Side-chain changes in a minibinder for an Aspergillus rhodanese domain protein

The starting design is a helical minibinder of 72 residues that rests mainly its third and fourth helices against the target, a rhodanese domain-containing protein from Aspergillus. All structures and outcomes here are computed predictions, not experimental measurements.

Target sequence: MNPFTTPLITPTEYYNATTPNSNSNSNATPTHRRIIPLAAYRPTLHASFTSHHLPNTKFFPLHRLPSLTTPTSPSYFTNIMTALDIHPTDILVIYDAEETGTYHAPRLAFLCQYFGHANVHVLNNFKRWVGMGFPLGSDGLDLDLDGSGAGGIGYIVDASKISHERVISFEEVKEIVTQGGKNKDGNKVMILDARIPGRFRGVENEMDASLRSGHMPGAVNVPLKTLLGEEGVILSGEELRGVLGDAGALGEGEVEGEVEYILTCNSGVTAAALDLALRLVGVKGGRRLYDGSWMELTRRVGDELIEVDTGM

Starting binder: SLRELFKKMLKYIKEKRSGKYSFEELLERVSKKFGFDKNDEIVKRIVRVLDRAIKSGDSNQEEIIEMFLDMY

Structure prediction before any mutation:
């Protein structure tokens, strides 16, 4: 049984579910699944996680799985989950290093859901967990995943459970843009872009200055930071509905389920925060993440599919 | 621009690590150099992450700058 009912959980909810005195739910069954605190690990944050983390954390090496949709991505995911001794029935509570607030955790949550993991939640957030004085671990990191794929009988990605409907290819994105923002069913498509405003507008260089900045025609800019409150927490669904509404991001027909959302950013990481935000708002239409994002699109399209603002 | 500021901070911190400063000494010097309030939690966070990235030898320092741009 999963004690969590929402995709985004608070430090208090996590604490109550994982401590001995919070395990006093008299109706808890022997089938209560394991709760795995899963850190969205990157080498640049090694010292932060060594300093402190949630007790009993497993560390998912995001840098070893940068893309969702390559032919080898399912085997890399399988190998990592097997090496971490994570089971398909485990409840994942995913979080970011204290210093980042919220940045990688939505991406890891999306990735786990994409490959069919059933019970996935994001802690909102570890910085607040620390600030509230809840317990910490500081024992050494288990980073002996080098050469993942040791061949044990472990985690298996069931190909029938991969959520292909949650991602979109470059080819389909290009088709939608050239068809004036309509999908194959004729429904309106809202393209939401989490990049910083200067790059979206075309007035600030990309990391590689030889690449064009700008945006897809018709896209709406919803920078990551607009989804976050104090301490980098993700805003509530009610607050997010206000932010998205003010940005013009929800689209006419949203309440009726007549809008599909395509989520993009630089490389597919911060677009996952947009996916989570739309889920928290409760939008009825489909949501698809463009994993290649701007870094792929700007390399593959002509100027006719890149729009810039008039100097703003 | 903010990107150029973060790049300058990273370069400055790289130079100072050879002097074996503590985090508090580094924070003081960075804050003075760039005109920040050393007690600002955002400033502390930025300096700490940059300092840790340099100490780890992580060559993916552009990733950190890009992350800060998205966050701030």
């Amino acid at each position: 049984m999963n004690p969590f009912t929402t995709p985004l959980i608070t430090p208090t909810e996590y604490y109550n579910a994982t401590t001995p005195n919070s395990n006093s739910n008299s109706n808890a069954t022997p089938t209560h699944r394991r709760i795995i605190p899963l850190a969205a690990y990157r080498p640049t944050l090694h010292a932060s996680f060594t300093s402190h983390h949630l007790p009993n954390t497993k560390f998912f090496p995001l840098h070893r799985l940068p893309s969702l949709t390559t032919p080898t991505s399912p085997s890399y995911f399988t190998n990592i989950m097997t090496a971490l001794d994570i089971h398909p029935t485990d409840i994942l509570v995913i979080y970011d290093a204290e210093e980042t607030g919220t940045y990688h955790a939505p991406r890891l949550a999306f990735l786990c859901q994409y490959f069919g993991h059933a019970n996935v939640h994001v802690l909102n957030n570890f910085k607040r967990w620390v600030g509230m004085g809840f317990p910490l671990g500081s024992d050494g990191l288990d980073l002996d995943l080098d050469g993942s794929g040791a061949g044990g009988i472990g985690y298996i990605v069931d190909a029938s459970k991969i959520s292909h409907e949650r991602v979109i290819s470059f080819e389909e994105v290009k088709e939608i843009v050239t068809q004036g923002g309509k999908n194959k069913d004729g429904n309106k498509v809202m393209i939401l872009d989490a990049r910083i405003p200067g790059r979206f507008r075309g007035v600030e260089n990309e990391m590689d200055a030889s690449l064009r900045s700008g945006h897809m025609p018709g896209a709406v800019n919803v920078p990551l930071k607009t989804l976050l409150g104090e301490e980098g927490v993700i805003l509530s669904g009610e607050e997010l509905r206000g932010v998205l509404g003010d940005a013009g991001a929800l689209g006419e027909g949203e309440v009726e389920g007549e809008v599909e959302y395509i989520l993009t950013c630089n490389s597919g990481v911060t677009a996952a925060a947009l996916d989570l935000a739309l889920r928290l708002v409760g939008v009825k239409g489909g949501r698809r993440l463009y994993d290649g994002s701007w870094m792929e699109l700007t390399r593959r399209v002509g100027d006719e599919l890149i729009e810039v603002d008039t100097g703003m | 621009s903010l990107r150029e500021l973060f790049k300058k901070m990273l370069k400055y911190i790289k130079e100072k690590r050879s002097g074996k400063y503590s985090f508090e000494e580094l924070l003081e010097r960075v804050s003075k150099k760039f005109g920040f309030d050393k007690n600002d939690e955002i400033v502390k966070r930025i300096v700490r992450v940059l300092d840790r990235a340099i100490k780890s030898g992580d060559s993916n320092q552009e990733e950190i700058i890009e992350m800060f741009l998205d966050m701030y």

On binder helix 3, R45, V49 and R52 gather around the target's acidic E99. Binder D58, in the following loop, hydrogen-bonds to the backbone of target T44. Helix 4 lays M67 and M71 on target T100 and Y103, and its E63 and E66 form salt bridges with target R42 and R199, respectively. Each trial makes one change to the reference, the best design so far, beginning with this one.

Q: In trial 1, what does M67I in binder helix 4 do?

A: It is predicted to strengthen binding greatly. Methionine lies against target T100 and Y103, while isoleucine sits against Y103 and H104. Elsewhere, binder N60 gains a backbone hydrogen bond to target T44, and binder F68 meets target E99. The shorter, stiffer side chain may help the helix settle against the target. M67I is carried forward in the new reference.

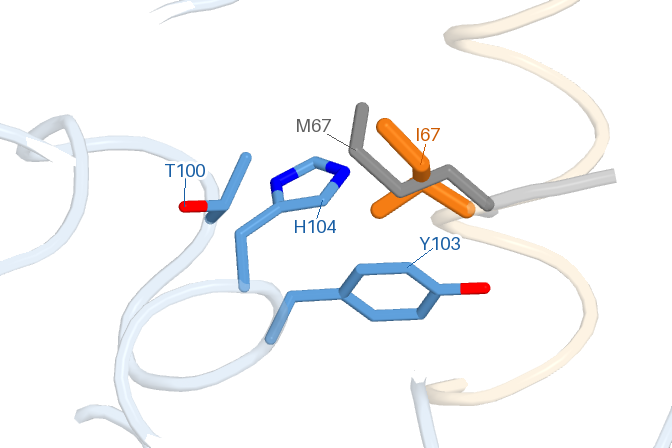
Binder M67I with target T100, Y103 and H104, showing the old side chain in gray, the new one in orange and target residues in blue. In every panel, a dashed line is a polar contact in that particular model; only those that persist from model to model count as bonds in the text.

Q: Trial 2 makes the change Y72R at the binder's C-terminus. What follows?

A: The variant is predicted to bind far more weakly than the reference. Y72 makes a backbone hydrogen bond to target K225, whereas the arginine variant cannot be placed reliably on the target. Repulsion from K225 is conceivable, but so is a need for the aromatic ring.

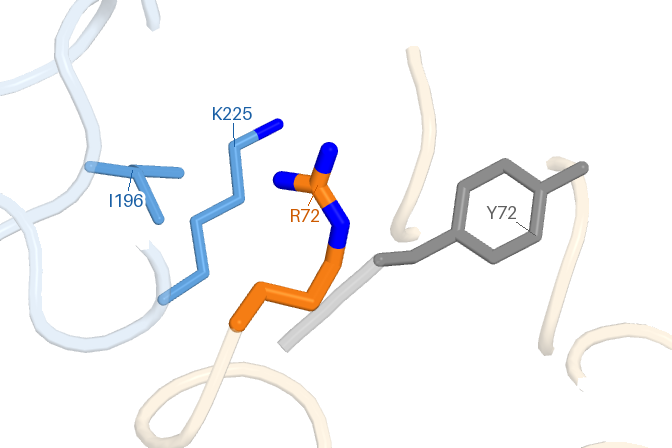
Binder Y72R, laid onto the reference pose, with target I196 and K225.

Q: How does R48Y, in binder helix 3, fare in trial 3?

A: This change is predicted to impair binding severely. Both side chains rest on target E99, but the surrounding contacts shift. Binder R52 loses its salt bridge with E99, and binder R45 loses its hold on target K127 and the T100 backbone. A new hydrogen bond from R52 to the backbone of target A47, and packing of binder N60 against target T44, apparently do not compensate. A bulky neutral ring probably disturbs the arginine cluster.

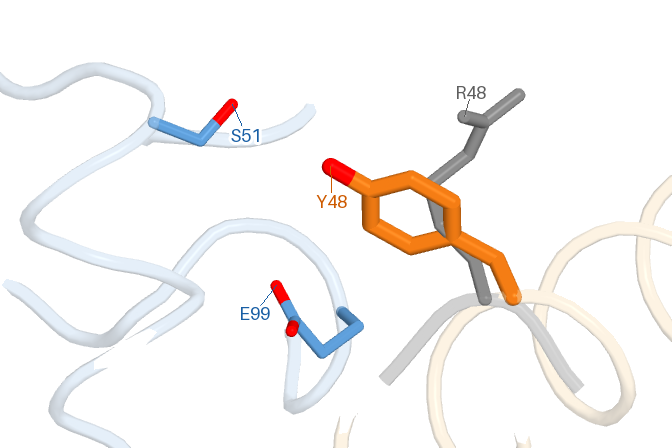
Binder R48Y beside target S51 and E99.

Q: Trial 4 puts R52P into the same helix. What is the effect?

A: Proline is predicted to weaken binding sharply. In the reference, binder R52 hydrogen-bonds to target S51 and pairs with target E99; proline only touches target A47. The hydrogen bonds from binder R45 to target T100 and binder N60 to target T44 also disappear. Proline lacks both the charge and a backbone NH, so it may distort the helix as well as remove polar contacts.

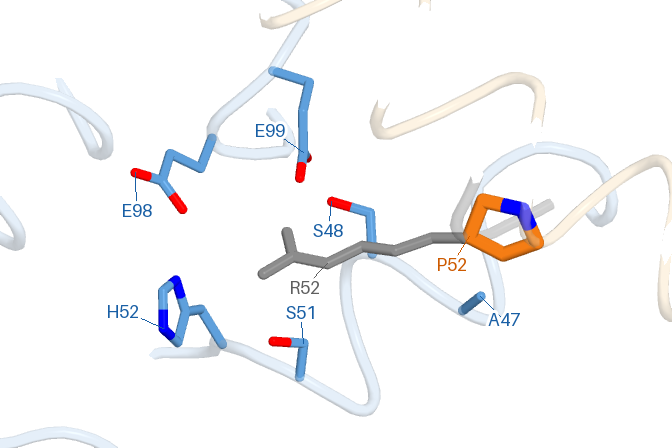
Binder R52P among target A47, S48, S51, H52, E98 and E99.

Q: What happens with R45M, earlier in binder helix 3, in trial 5?

A: The design is predicted to bind much more weakly. Arginine hydrogen-bonds to the backbone of target E99 and T100 and lies against E99 and K127. Methionine keeps only the packing with E99, and binder F68 loses its own contact there. The arginine's hydrogen-bond donors seem to outweigh the cost of sitting near a positive lysine.

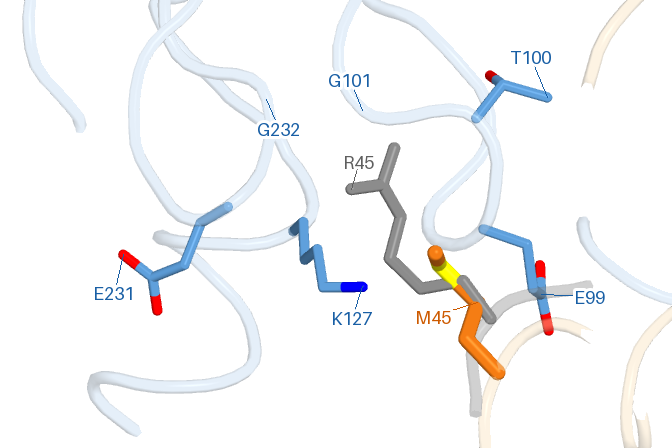
Binder R45M with target E99, T100, G101, K127, E231 and G232.

Q: Trial 6 tries Y72E at the binder's C-terminus. How does it compare with the reference?

A: Glutamate is predicted to impair binding heavily. No dependable pose emerges, so the fate of the backbone bond to target K225 is unknown. Since both charges fare badly here, repulsion alone is a poor explanation. Loss of the tyrosine ring fits both trials, though a backbone contact does not show why the ring would matter.

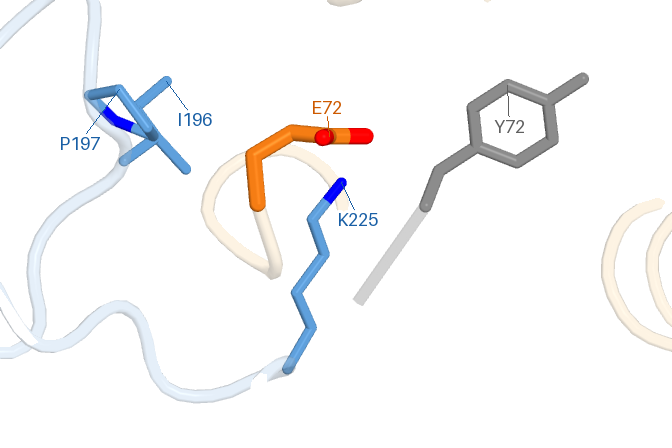
Binder Y72E, overlaid on the reference pose, with target I196, P197 and K225.

Q: What comes of N60Q, in the loop before binder helix 4, in trial 7?

A: The extra methylene is predicted to weaken binding greatly. Binder N60 has a backbone hydrogen bond to target T44, and with glutamine the binder's placement becomes uncertain. Asparagine often supports turn shapes that glutamine favors less, so it may position this loop.

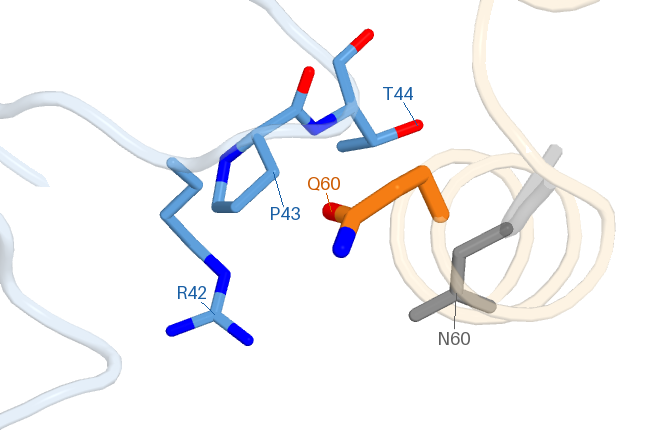
Binder N60Q, set on the reference pose, with target R42, P43 and T44.

Q: Trial 8 exchanges isomers in binder helix 4 with I67L. What is the result?

A: With leucine, the design is predicted to bind far more weakly. Isoleucine nestles against target Y103 and H104, but the leucine variant has no trustworthy pose. Methionine, leucine and isoleucine are all hydrophobic, so the preference probably concerns shape: only isoleucine branches right beside the backbone.

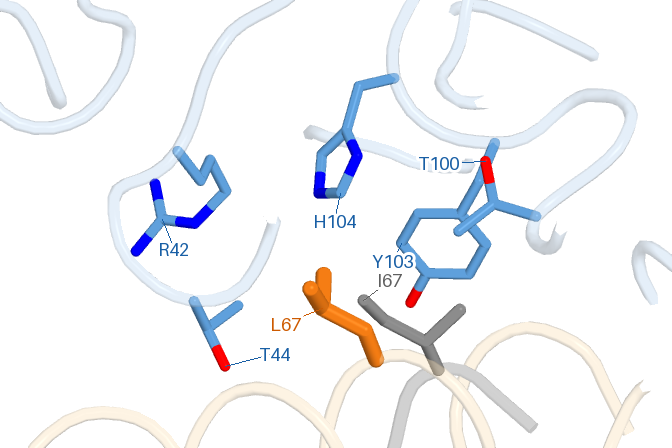
Binder I67L, laid onto the reference pose, with target R42, T44, T100, Y103 and H104.

Q: In trial 9, how does the design respond to E63F in binder helix 4?

A: The change is predicted to impair binding severely. Glutamate lies against target R42 and T44 and forms a salt bridge with R42. Phenylalanine leaves the bound arrangement unresolved. A ring can stack on arginine, but here it likely cannot replace the charge pair.

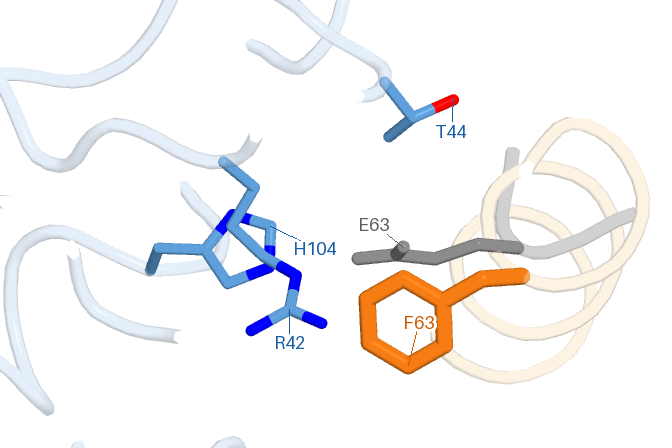
Binder E63F, overlaid on the reference pose, with target R42, T44 and H104.

Q: Trial 10 makes the change R29K in binder helix 2. What does it do?

A: Lysine is predicted to improve binding. Neither residue keeps a consistent contact with the target, so the contacts do not explain the gain. The charge is preserved, and an effect on the binder's own fold is possible. R29K joins M67I in the reference.

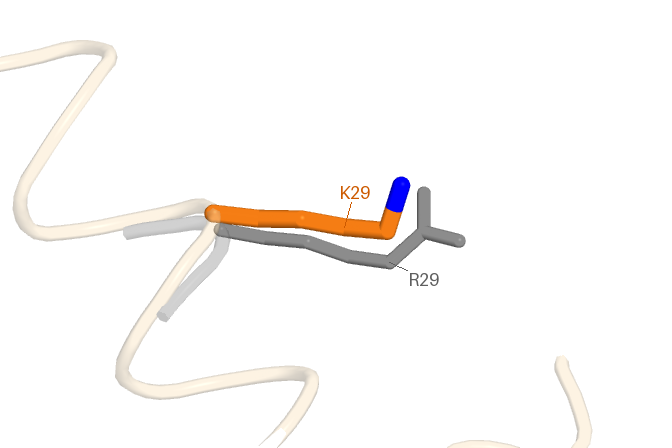
Binder R29K, with no target residue near enough to draw.

Q: What about E62L, in binder helix 4, in trial 11?

A: It is predicted to weaken binding by a wide margin. Glutamate only grazes target M207, and although leucine might suit a methionine neighbor, the variant finds no reliable placement. So slight a contact does not account for the loss; the charge or polarity may matter to the binder itself.

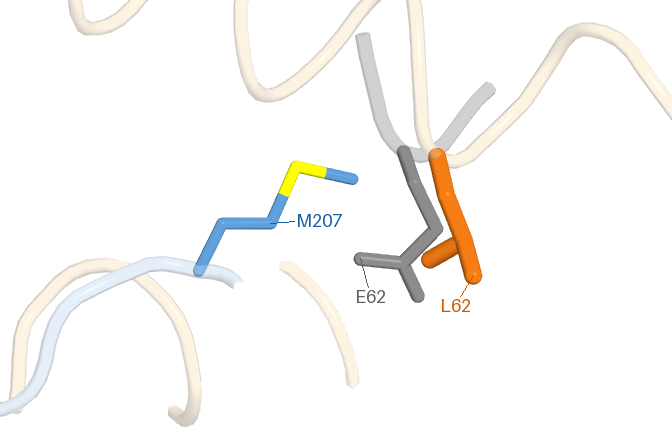
Binder E62L, set on the reference pose, with target M207.

Q: Trial 12 introduces D70N in binder helix 4. How does the amide compare with the acid?

A: The amide version is predicted to bind much more weakly. Aspartate both touches and hydrogen-bonds to target Y103, while asparagine only touches it. Binder M71 also shifts from target T100 to L228. A carboxylate is the stronger hydrogen-bond acceptor, and that bond may hold this end of the helix in place.

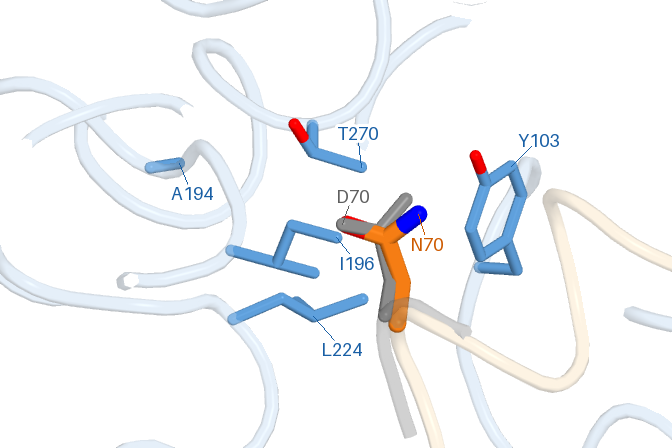
Binder D70N with target Y103, A194, I196, L224 and T270.

Q: What is the effect of L50R, in binder helix 3, in trial 13?

A: Arginine here is predicted to impair binding greatly. L50 has no lasting contact with the target, and the variant cannot be positioned with confidence. Interface contacts offer no explanation, but if leucine helps pack the binder's helices together, a charge could disrupt them.

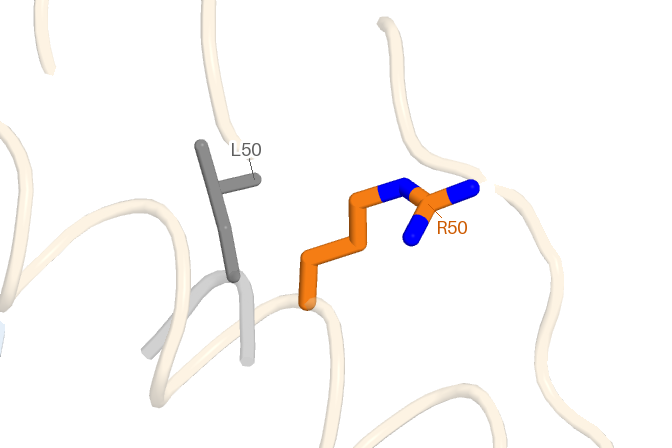
Binder L50R, with no target residue within drawing range.

Q: Trial 14 removes a hydroxyl from binder helix 1 with Y12F. What follows?

A: This is predicted to weaken binding sharply. Neither ring steadily touches the target, yet binder R45 loses its hydrogen bonds to the backbone of target E99 and T100, along with its contact with target K127. The hydroxyl may support the fold that positions R45.

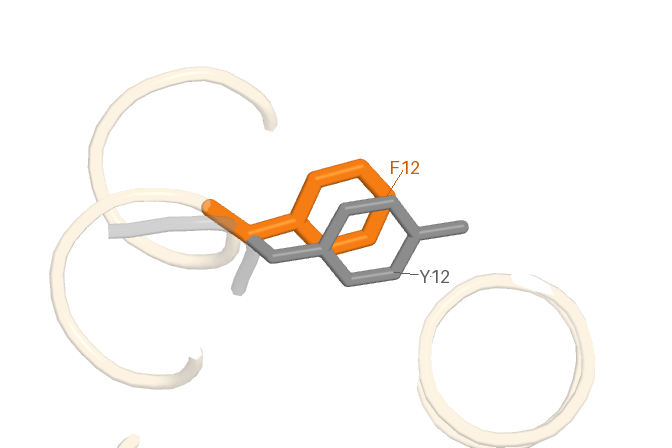
Binder Y12F, with no target residue close enough to show.

The best design overall carries M67I and R29K. It is predicted to bind far more tightly than the starting design, and its interface is modelled with confidence.

Final binder: SLRELFKKMLKYIKEKRSGKYSFEELLEKVSKKFGFDKNDEIVKRIVRVLDRAIKSGDSNQEEIIEIFLDMY

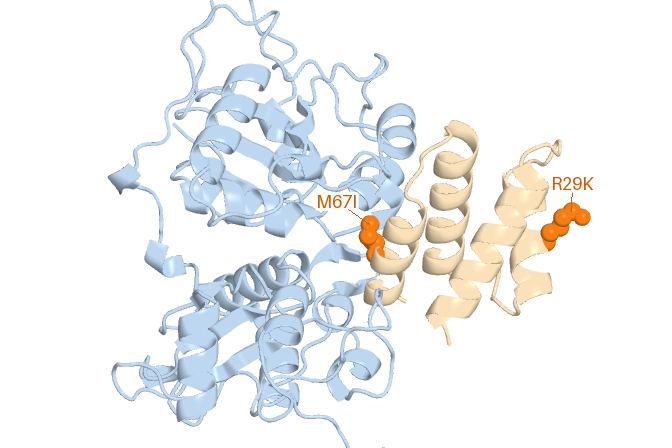
The whole final complex, with the target pale blue, the binder pale orange and the side chains changed by M67I and R29K as orange spheres.

For this target, the predictions favor a closely fitted hydrophobic patch flanked by specific polar contacts. At binder position 67 they prefer isoleucine to methionine or leucine, against target T100, Y103 and H104, with binder F68 and M71 packing nearby. They favor arginines at binder positions 45, 48 and 52 around target E99, and acids at binder positions 63 and 70 for target R42 and Y103. Binder D58 and N60 hold target T44, and binder E41 and E66 pair with target K127 and R199, though of these four only N60 is varied here.

The predictions disfavor neutralizing those arginines or the acids at 63 and 70, putting proline at binder position 52, lengthening N60 or replacing Y72 with a charged residue. They also favor keeping binder Y12, L50 and E62, even though these have little or no contact with the target.